Biochemist: The target's only tryptophan sits in a loop just past a helix rich in lysine, arginine and glutamine. The protein is an XRE family transcriptional regulator, or possibly one domain of it: MNIIGKNIRQLRQKNGWSQGEVAKRLNISIPAFSKIETGITDINISRLAQIANLFEVSTMDIISKEGENPQSLNFEEINSLKDKLSQREEEIIKLQKKVIDLYEEIREK

The starting binder is an antibody Fv, numbered sequentially along each chain: VH: EVQLVQSGAEVKKPGSSVKVSCKASGYDITDYNIHWVRQAPGQGLEWIGYIDPLDGDTKYAQKFQGRVTLTSDKSTSTAYMELSSLRSEDTAVYYCARPGGPSGAFGVWGQGTTVTVSS VL: DIQMTQSPSSLSASVGDRVTITCRASEHISKWLSWYQQKPGKVPKLLIYNANKLQEGVPSRFSGSGSGTDFTLTISSLQPEDVATYYCQHYYNFPWTFGQGTRLEIK

The two are predicted to dock like this:
């Protein structure tokens, strides 16, 4: 529970929210939310999902160690690699076209 | 008004320790981590670490691991940074800072504490 | 650790010029980047958070852009009071690190 509470607390601070702002968005009291962050209060799967949705992360991001977002990092890295791949594919098509053009030139002479 | 007020300037000899205080007001100190940042004369900003005043959890930059100790006292709303085995290159202004909603970036800074290490 | 590299290290520009400062992260940091302004003898002041969001009280001539590894701070029309050193900083994961700074001067 300390790990889950710590991850929630890190996500809250990363978004710049006070405990009061999160409590309001979750429709619970400030003391109730504070107990979630400290691990004094266990949270059920429904509450975990609600919190994950609020922070726009997966429930796995909340229960994993240290509050790092490896899923989110991998997704953005994957998108960057997709862009690079698309650029390389365009370069390959251009080079293939040049090779075809050169072969046509040789055949004509 | 949210404020972080730091203790006064210190002059220290090499090999000694310094302890800088950072008193928070205008909010519940347990709501946010307190971070420490330093700046040597004419140099850039360097993150030292944080303390969570709620449970005393700390994280330190590897450069300071073993020489820095961050503590807090939530009954007085005060965070402390102690740096031991001081060297001349530890001469700097030391800041405490916290996230300043609406972001996790440092929107609230203490006024800075000048620590001078000279033989 | 994620290294933040700013470019240029210093620059001079005239009042009214458009000024661009870049910051590159050694690893993907999503949008978790801030920009600070520091005048001599003063504490750093937050300008931009979450890469492109303007802090309250900061003039609208300041803007930020970028995501992932490449970030830019832009001053659309340089003013005399903008003479300062500018720092980027990531808060993606620990340790949090700052760029080395960019000193901005008026010609």
């Amino acid at each position: 529970m300390n790990i889950i509470g710590k991850n929630i607390r890190q996500l809250r601070q990363k978004n710049g929210w006070s405990q009061g702002e999160v409590a309001k968005r979750l429709n619970i009291s400030i003391p109730a939310f504070s107990k979630i962050e400290t691990g004094i209060t266990d949270i059920n799967i429904s509450r975990l999902a609600q919190i994950a949705n609020l922070f726009e992360v997966s429930t796995m991001d909340i229960i994993s160690k240290e509050g790092e977002n490896p899923q989110s990092l991998n997704f953005e890295e994957i998108n960057s690699l997709k862009d690079k791949l698309s650029q390389r594919e365009e370069e390959i098509i251009k080079l293939q076209k040049k090779v075809i053009d050169l072969y046509e030139e040789i055949r004509e002479k | 008004e949210v404020q972080l007020v730091q203790s006064g300037a210190e002059v220290k000899k090499p090999g000694s320790s310094v302890k800088v205080s950072c008193k928070a007001s205008g909010y519940d100190i347990t709501d946010y981590n307190i971070h420490w940042v330093r700046q040597a004369p004419g140099q850039g900003l360097e993150w030292i670490g944080y303390i969570d005043p709620l449970d005393g959890d700390t994280k330190y930059a590897q450069k300071f691991q073993g020489r820095v100790t961050l503590t807090s006292d939530k009954s007085t709303s005060t965070a402390y940074m102690e740096l031991s085995s001081l060297r001349s290159e530890d001469t700097a202004v030391y800041y405490c800072a916290r996230p300043g909603g609406p972001s996790g970036a440092f929107g609230v800074w203490g006024q800075g504490t000048t620590v001078t290490v000279s033989s | 650790d994620i290294q933040m590299t700013q470019s240029p290290s210093s620059l001079s520009a005239s009042v009214g010029d458009r000024v661009t400062i870049t910051c590159r992260a050694s690893e993907h940091i999503s949008k978790w980047l801030s920009w600070y302004q520091q005048k001599p003898g003063k504490v750093p002041k937050l300008l931009i958070y979450n890469a492109n969001k303007l802090q309250e009280g900061v003039p609208s001539r300041f803007s930020g852009s970028g995501s992932g590894t490449d970030f830019t701070l832009t001053i659309s029309s340089l003013q005399p009071e903008d003479v300062a050193t500018y720092y980027c900083q990531h808060y993606y994961n620990f340790p949090w690190t700052f760029g080395q700074g960019t000193r901005l001067e008026i010609k």

Structural biologist: Every structure and outcome here is computed, so "better" or "worse" describes a predicted interface that no experiment has checked. Each trial is compared with the working design, the best one so far.

Biochemist: Is binding impaired by VH G104→Y, in CDR-H3?

Structural biologist: Yes, it is predicted to be. The glycine makes a backbone-to-backbone hydrogen bond with target K14, and with tyrosine no reliable pose emerges. Such a close approach may leave no room for a ring.

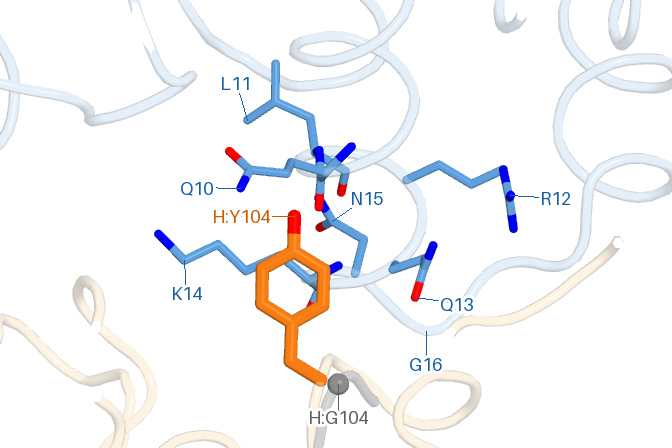
VH G104→Y overlaid on the earlier pose near target Q13, K14 and N15, with the old side chain gray, the new one orange and target residues blue. Here and below, any dashes link polar atoms that lie close in one sampled model; the text counts only contacts that most of the models share.

Biochemist: What happens to binding with VL H28→K, in CDR-L1?

Structural biologist: It likely stays put. Histidine rests against target E77, while lysine finds no lasting partner despite the nearby acids. That contact seems dispensable.

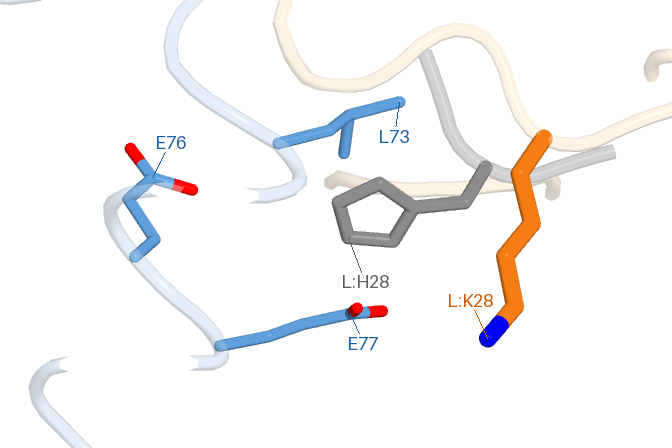
VL H28→K beside target L73, E76 and E77.

Biochemist: Better, worse or a tie for VH Y32→Q, D52→Y and D57→S?

Structural biologist: Far worse, by prediction, with no dependable pose. Y32 lies against target Q13 and hydrogen-bonds to the S18 backbone, while D52 and D57 form salt bridges with target R9 and K6. A ring and two complementary charges disappear together, so I cannot apportion blame.

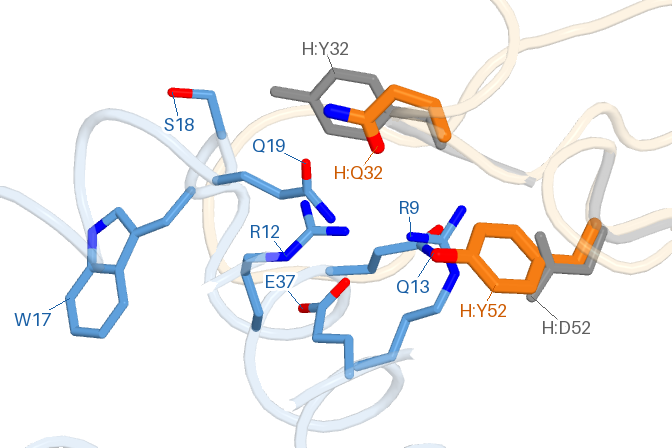
VH Y32→Q and D52→Y overlaid on the earlier pose near target R9, Q13 and S18.

Biochemist: Does VH G104→D impair binding?

Structural biologist: Yes, severely, in the model. An acid near target K14 sounds attractive, but the complex that had glycine's backbone bond no longer settles. The position may need glycine's smallness or its unusual backbone freedom.

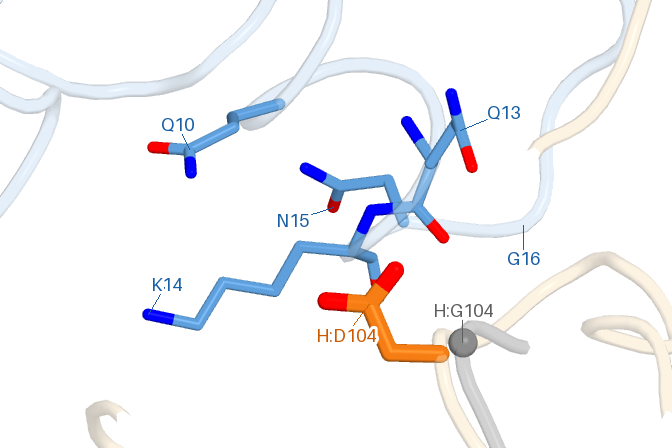
VH G104→D overlaid on the earlier pose near target Q13, K14 and N15.

Biochemist: Where does binding go with VH G104→L plus VL Y91→E?

Structural biologist: It likely goes down, and the pose becomes uncertain. VL Y91 only grazes target K14, whereas G104 bonds to its backbone. The earlier glycine replacements make leucine the suspect, though glutamate may contribute.

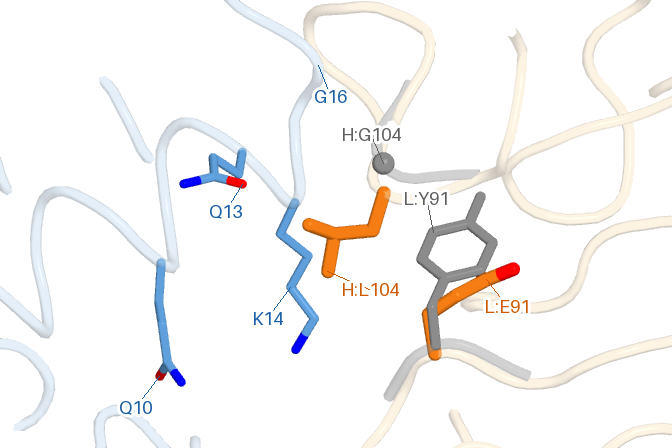
VH G104→L and VL Y91→E overlaid on the earlier pose near target Q13 and K14.

Biochemist: How would you rate VH D31→Y with Y32→S, in CDR-H1?

Structural biologist: Far worse, as computed, without a trustworthy pose. D31 holds target R12 through a salt bridge and a backbone hydrogen bond, touches S18 and bonds to the Q19 backbone. Losing its charge and the neighboring ring plausibly undermines the loop's grip.

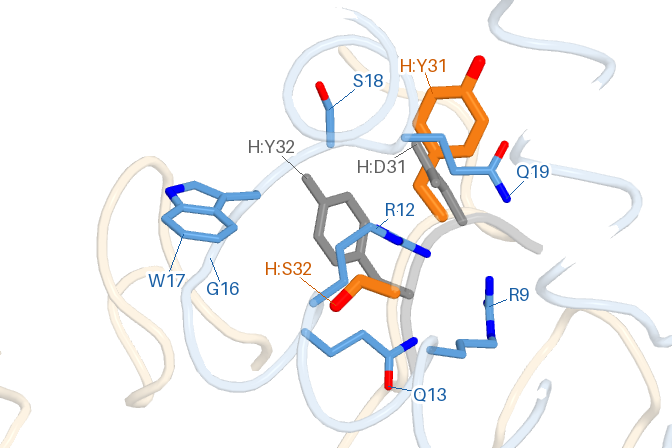
VH D31→Y and Y32→S near target R12, Q13, S18 and Q19.

Biochemist: Is binding hurt by VH D52→A and S103→T?

Structural biologist: Yes, that is the prediction, and no convincing pose remains. Alanine cannot replace D52's salt bridge to target R9. S103 merely brushes target Q13 through G16, but a branched threonine might crowd that turn.

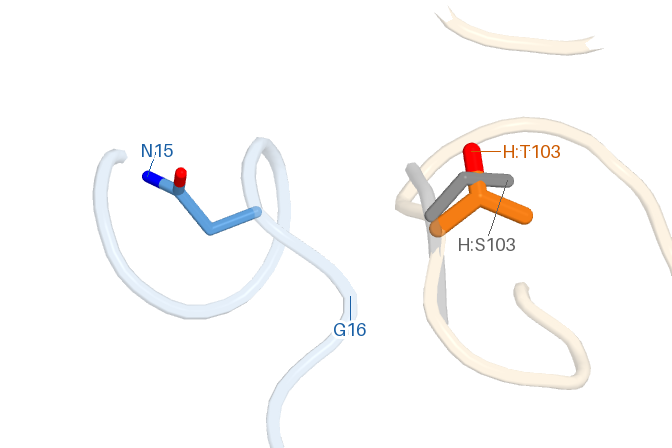
VH S103→T overlaid on the earlier pose beside target N15 and G16.

Biochemist: What becomes of binding with VH Y32→H, D57→R and P102→S?

Structural biologist: It likely falls a long way, with no clear placement on the target. Arginine puts a positive charge where D57 pairs with target K6, which could repel it. Y32's contacts with target Q13 and S18 are also at stake, as is P102's light touch on N15 and G16.

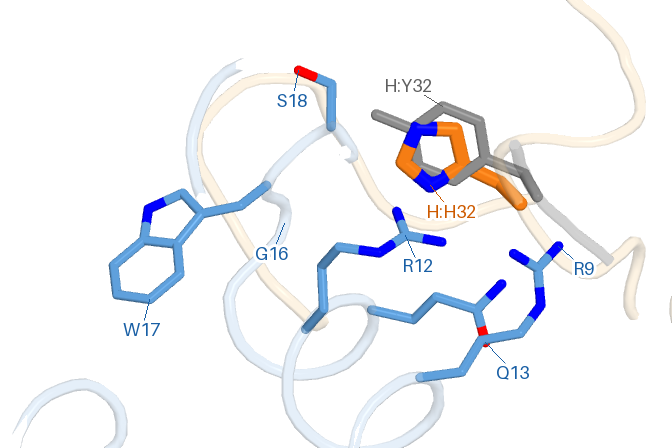
VH Y32→H near target Q13, G16, W17 and S18.

Biochemist: What is the verdict on VH L54→G with G104→A?

Structural biologist: Far worse in the prediction, with the pose unresolved. Glycine removes the side chain lying against target R9 and T38. At 104, even a methyl group might disturb the backbone bond to K14, but this pair does not isolate that.

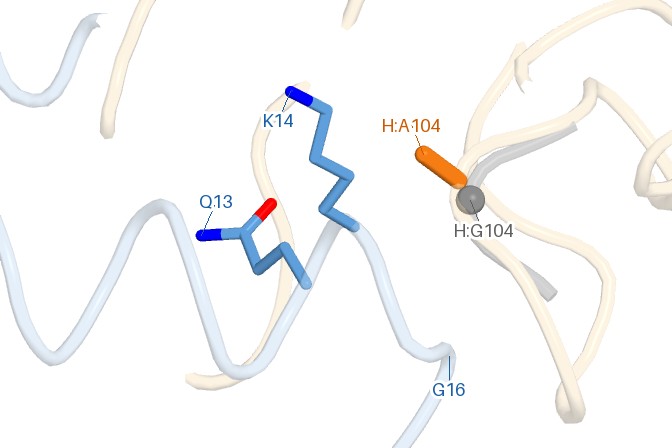
VH G104→A overlaid on the earlier pose near target Q13, K14 and G16.

Biochemist: Does binding suffer with VH D52→N and S103→K?

Structural biologist: Yes, the model says so, and gives no firm pose. Asparagine keeps aspartate's shape but lacks the charge for target R9, while lysine adds bulk where serine skims the turn. Both D52 and S103 change again, so their effects stay entangled.

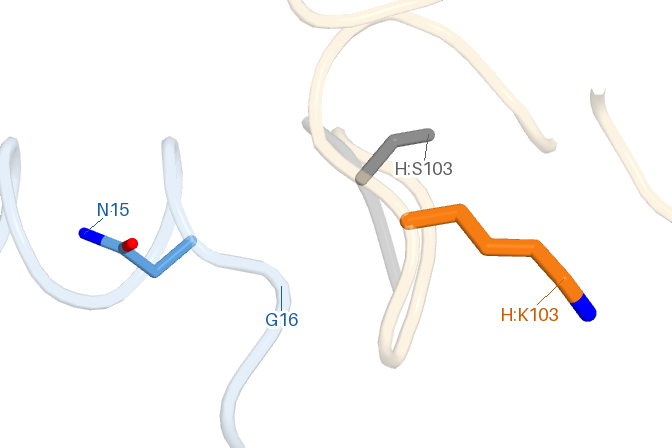
VH S103→K beside target N15 and G16.

Biochemist: What does binding do with VL W32→H and N52→D?

Structural biologist: It likely drops, and the docking is uncertain. VL W32 lies against target K14, while N52 has no persistent contact. A broad aromatic face suits a lysine's long chain, so the smaller ring is the likelier cause.

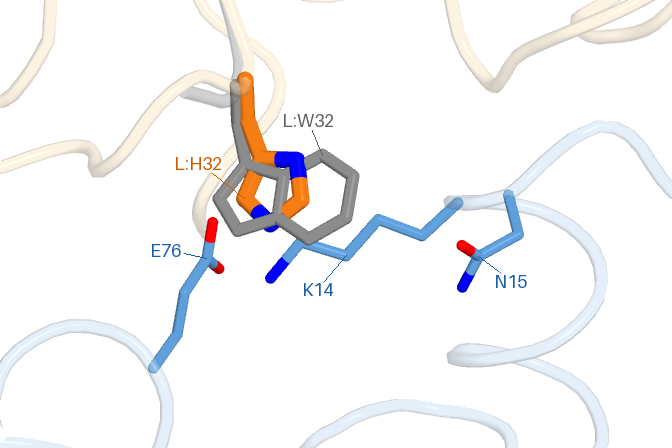
VL W32→H near target K14, N15 and E76.

Biochemist: Better, worse or level for VH Y32→F?

Structural biologist: Better, by prediction, and this becomes the working design. Removing the hydroxyl gives up the hydrogen bond to target S18, but the ring now contacts G16, W17 and S18 as well as Q13. I infer that a closer fit against the loop outweighs both that bond and VH D31's salt bridge to R12, which also disappears.

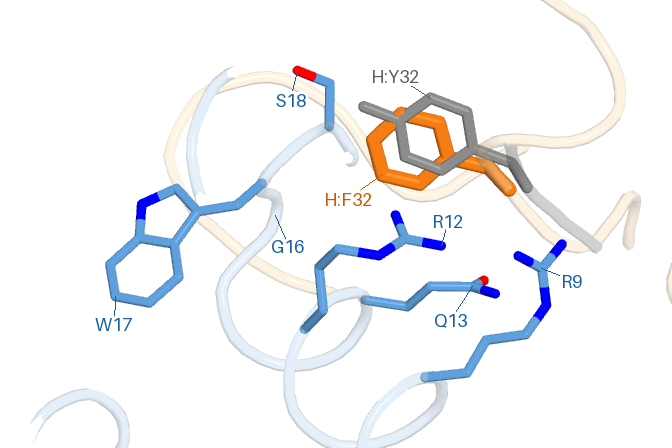
VH Y32→F near target Q13, G16, W17 and S18.

Biochemist: Is binding impaired by VH P102→G with VL Y92→D and F94→Y?

Structural biologist: No, it is predicted to be preserved, in a shifted pose. VL position 92 trades a backbone hydrogen bond to target K14 for a salt bridge. VL Y94 grazes target E66 as well as Q10, and VH G102 skims N15 and G16 as proline does. With no net gain, none is kept.

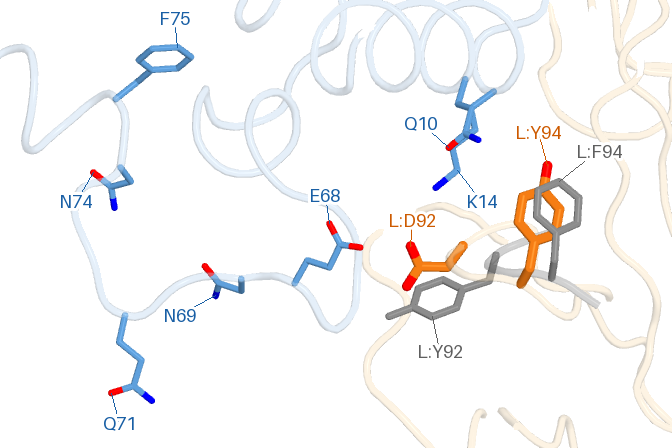
VL Y92→D and F94→Y near target Q10, K14, E68 and N69.

Biochemist: What happens with VH D31→H and VL F94→H?

Structural biologist: Binding likely stays about level, so the working design stands. VH H31 keeps the backbone bond to target R12 but loses S18 and Q19, and VL H94 brushes E66 instead of Q10. As the pose shifts, VH F32 leaves G16 and VH N33 loses a hydrogen bond to Q13. The contacts don't explain why these losses are tolerated.

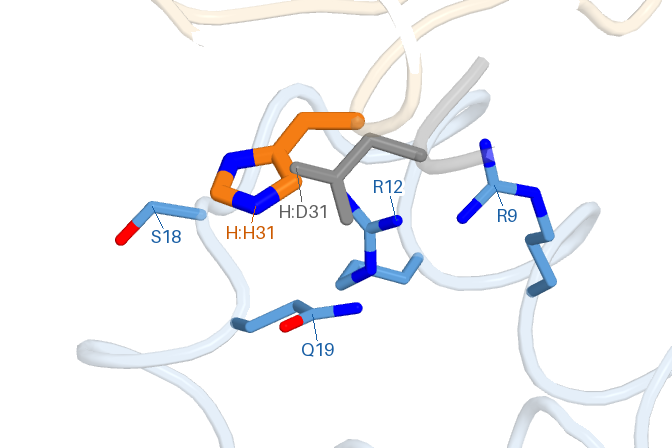
VH D31→H near target R12, S18 and Q19.

Biochemist: How do you rank VH N33→Y with P102→G?

Structural biologist: Better, as modelled, and both are carried forward. Y33 keeps the backbone bond and packing with target Q13, though asparagine's other hydrogen bond goes. G102 now grazes W17 too. VH D31 regains its R12 salt bridge and adds a backbone bond to Q13, and VH S103 pairs with the N15 backbone, while F32 slips off Q13. Glycine may let CDR-H3 settle closer, but neither mutation is tested alone.

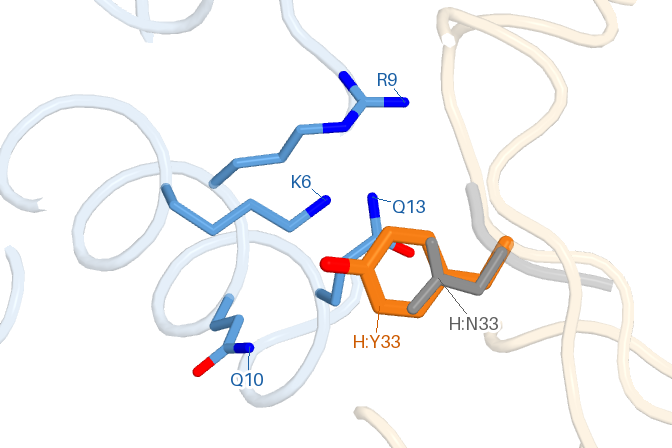
VH N33→Y near target R9, Q10 and Q13.

Biochemist: Is binding weakened by VH L54→Q and P99→R with VL I29→V?

Structural biologist: No, it is expected to hold about even, and these are not adopted. Q54 adds target T38 to leucine's R9 contact. Where proline barely reaches Q13 and G16, R99 bonds to the Q13 backbone and lies against Q13 and K14. VL position 29 stays off the target. VH F32 regains Q13 and Y33 bonds to Q10, but S103 loses its N15 bond, perhaps offsetting the gains.

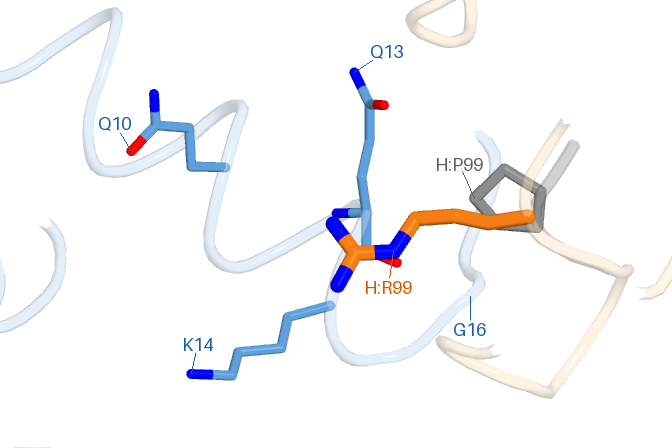
VH P99→R near target Q10, Q13, K14 and G16.

Biochemist: And what happens when VH L54→Q and P99→R come with VL W96→L?

Structural biologist: Binding likely goes up, and all three enter the working design. Q54 again contacts target R9 and T38, but R99 now forms a salt bridge with E68, and VH G101 and G102 both bond to the G16 backbone. Neither side chain at VL 96 steadily touches the target. Since only the VL mutation differs from the previous trial, leucine may act indirectly, making room for CDR-H3 to rearrange.

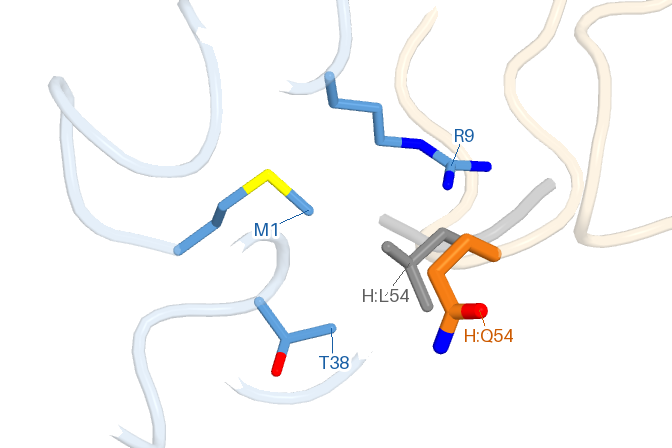
VH L54→Q beside target M1, R9 and T38.

Biochemist: Better, worse or a tie for VH D31→E, Q54→L and R99→P?

Structural biologist: Far worse, by prediction, so none is kept. The longer E31 retains hydrogen bonds to target R12, Q13 and Q19 but loses the R12 salt bridge and the S18 contact. L54 swaps T38 for M1, and P99 gives up E68, only grazing Q13. Both bonds to G16 vanish, although VH F32 touches Q13 again. VL L96 is still present, so it evidently cannot secure that arrangement in this setting.

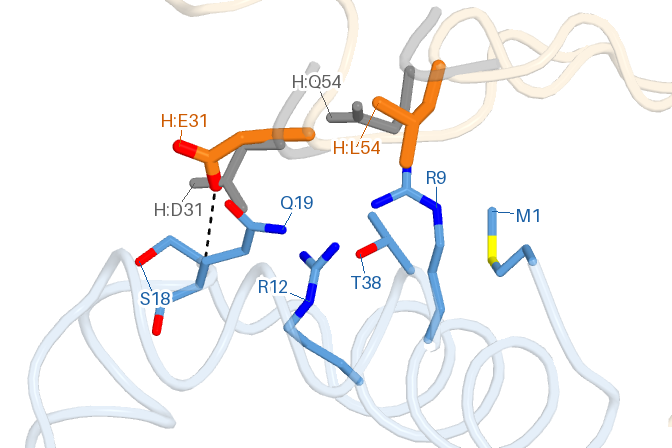
VH D31→E and Q54→L near target R9, R12, S18, Q19 and T38.

Biochemist: Which design comes out best overall?

Structural biologist: The one carrying VH Y32→F, N33→Y, L54→Q, P99→R and P102→G with VL W96→L. It is predicted to be far better than the start, though confidence in its interface is moderate. Its sequence is: VH: EVQLVQSGAEVKKPGSSVKVSCKASGYDITDFYIHWVRQAPGQGLEWIGYIDPQDGDTKYAQKFQGRVTLTSDKSTSTAYMELSSLRSEDTAVYYCARRGGGSGAFGVWGQGTTVTVSS VL: DIQMTQSPSSLSASVGDRVTITCRASEHISKWLSWYQQKPGKVPKLLIYNANKLQEGVPSRFSGSGSGTDFTLTISSLQPEDVATYYCQHYYNFPLTFGQGTRLEIK

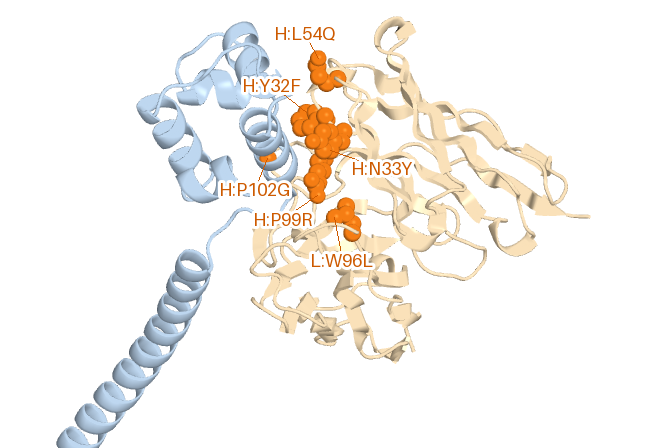
The whole final complex, with the target pale blue, the binder pale orange and side chains that differ from the start as orange spheres.

Biochemist: So what does this target want from a binder?

Structural biologist: The predictions favor acids facing its basic helix: VH D52, D55 and D57 for target K6, D52 also for R9, and VH D31 for R12, although histidine is tolerated at 31 in one variant. They favor aromatic faces, with VH F32 against target G16 to S18, VH Y33 against Q13 and VL W32 against K14. Small residues at VH 101 to 104 let the backbone pair with target K14, N15 and G16. VH Q54 covers R9 and T38, and VH R99 reaches E68 when accompanied by VL L96.

They argue against replacing VH G104. Less certainly, because the mutations come in groups, they argue against stripping the CDR-H2 acids, enlarging VH S103, putting polar residues at VH 32 or shrinking VL W32.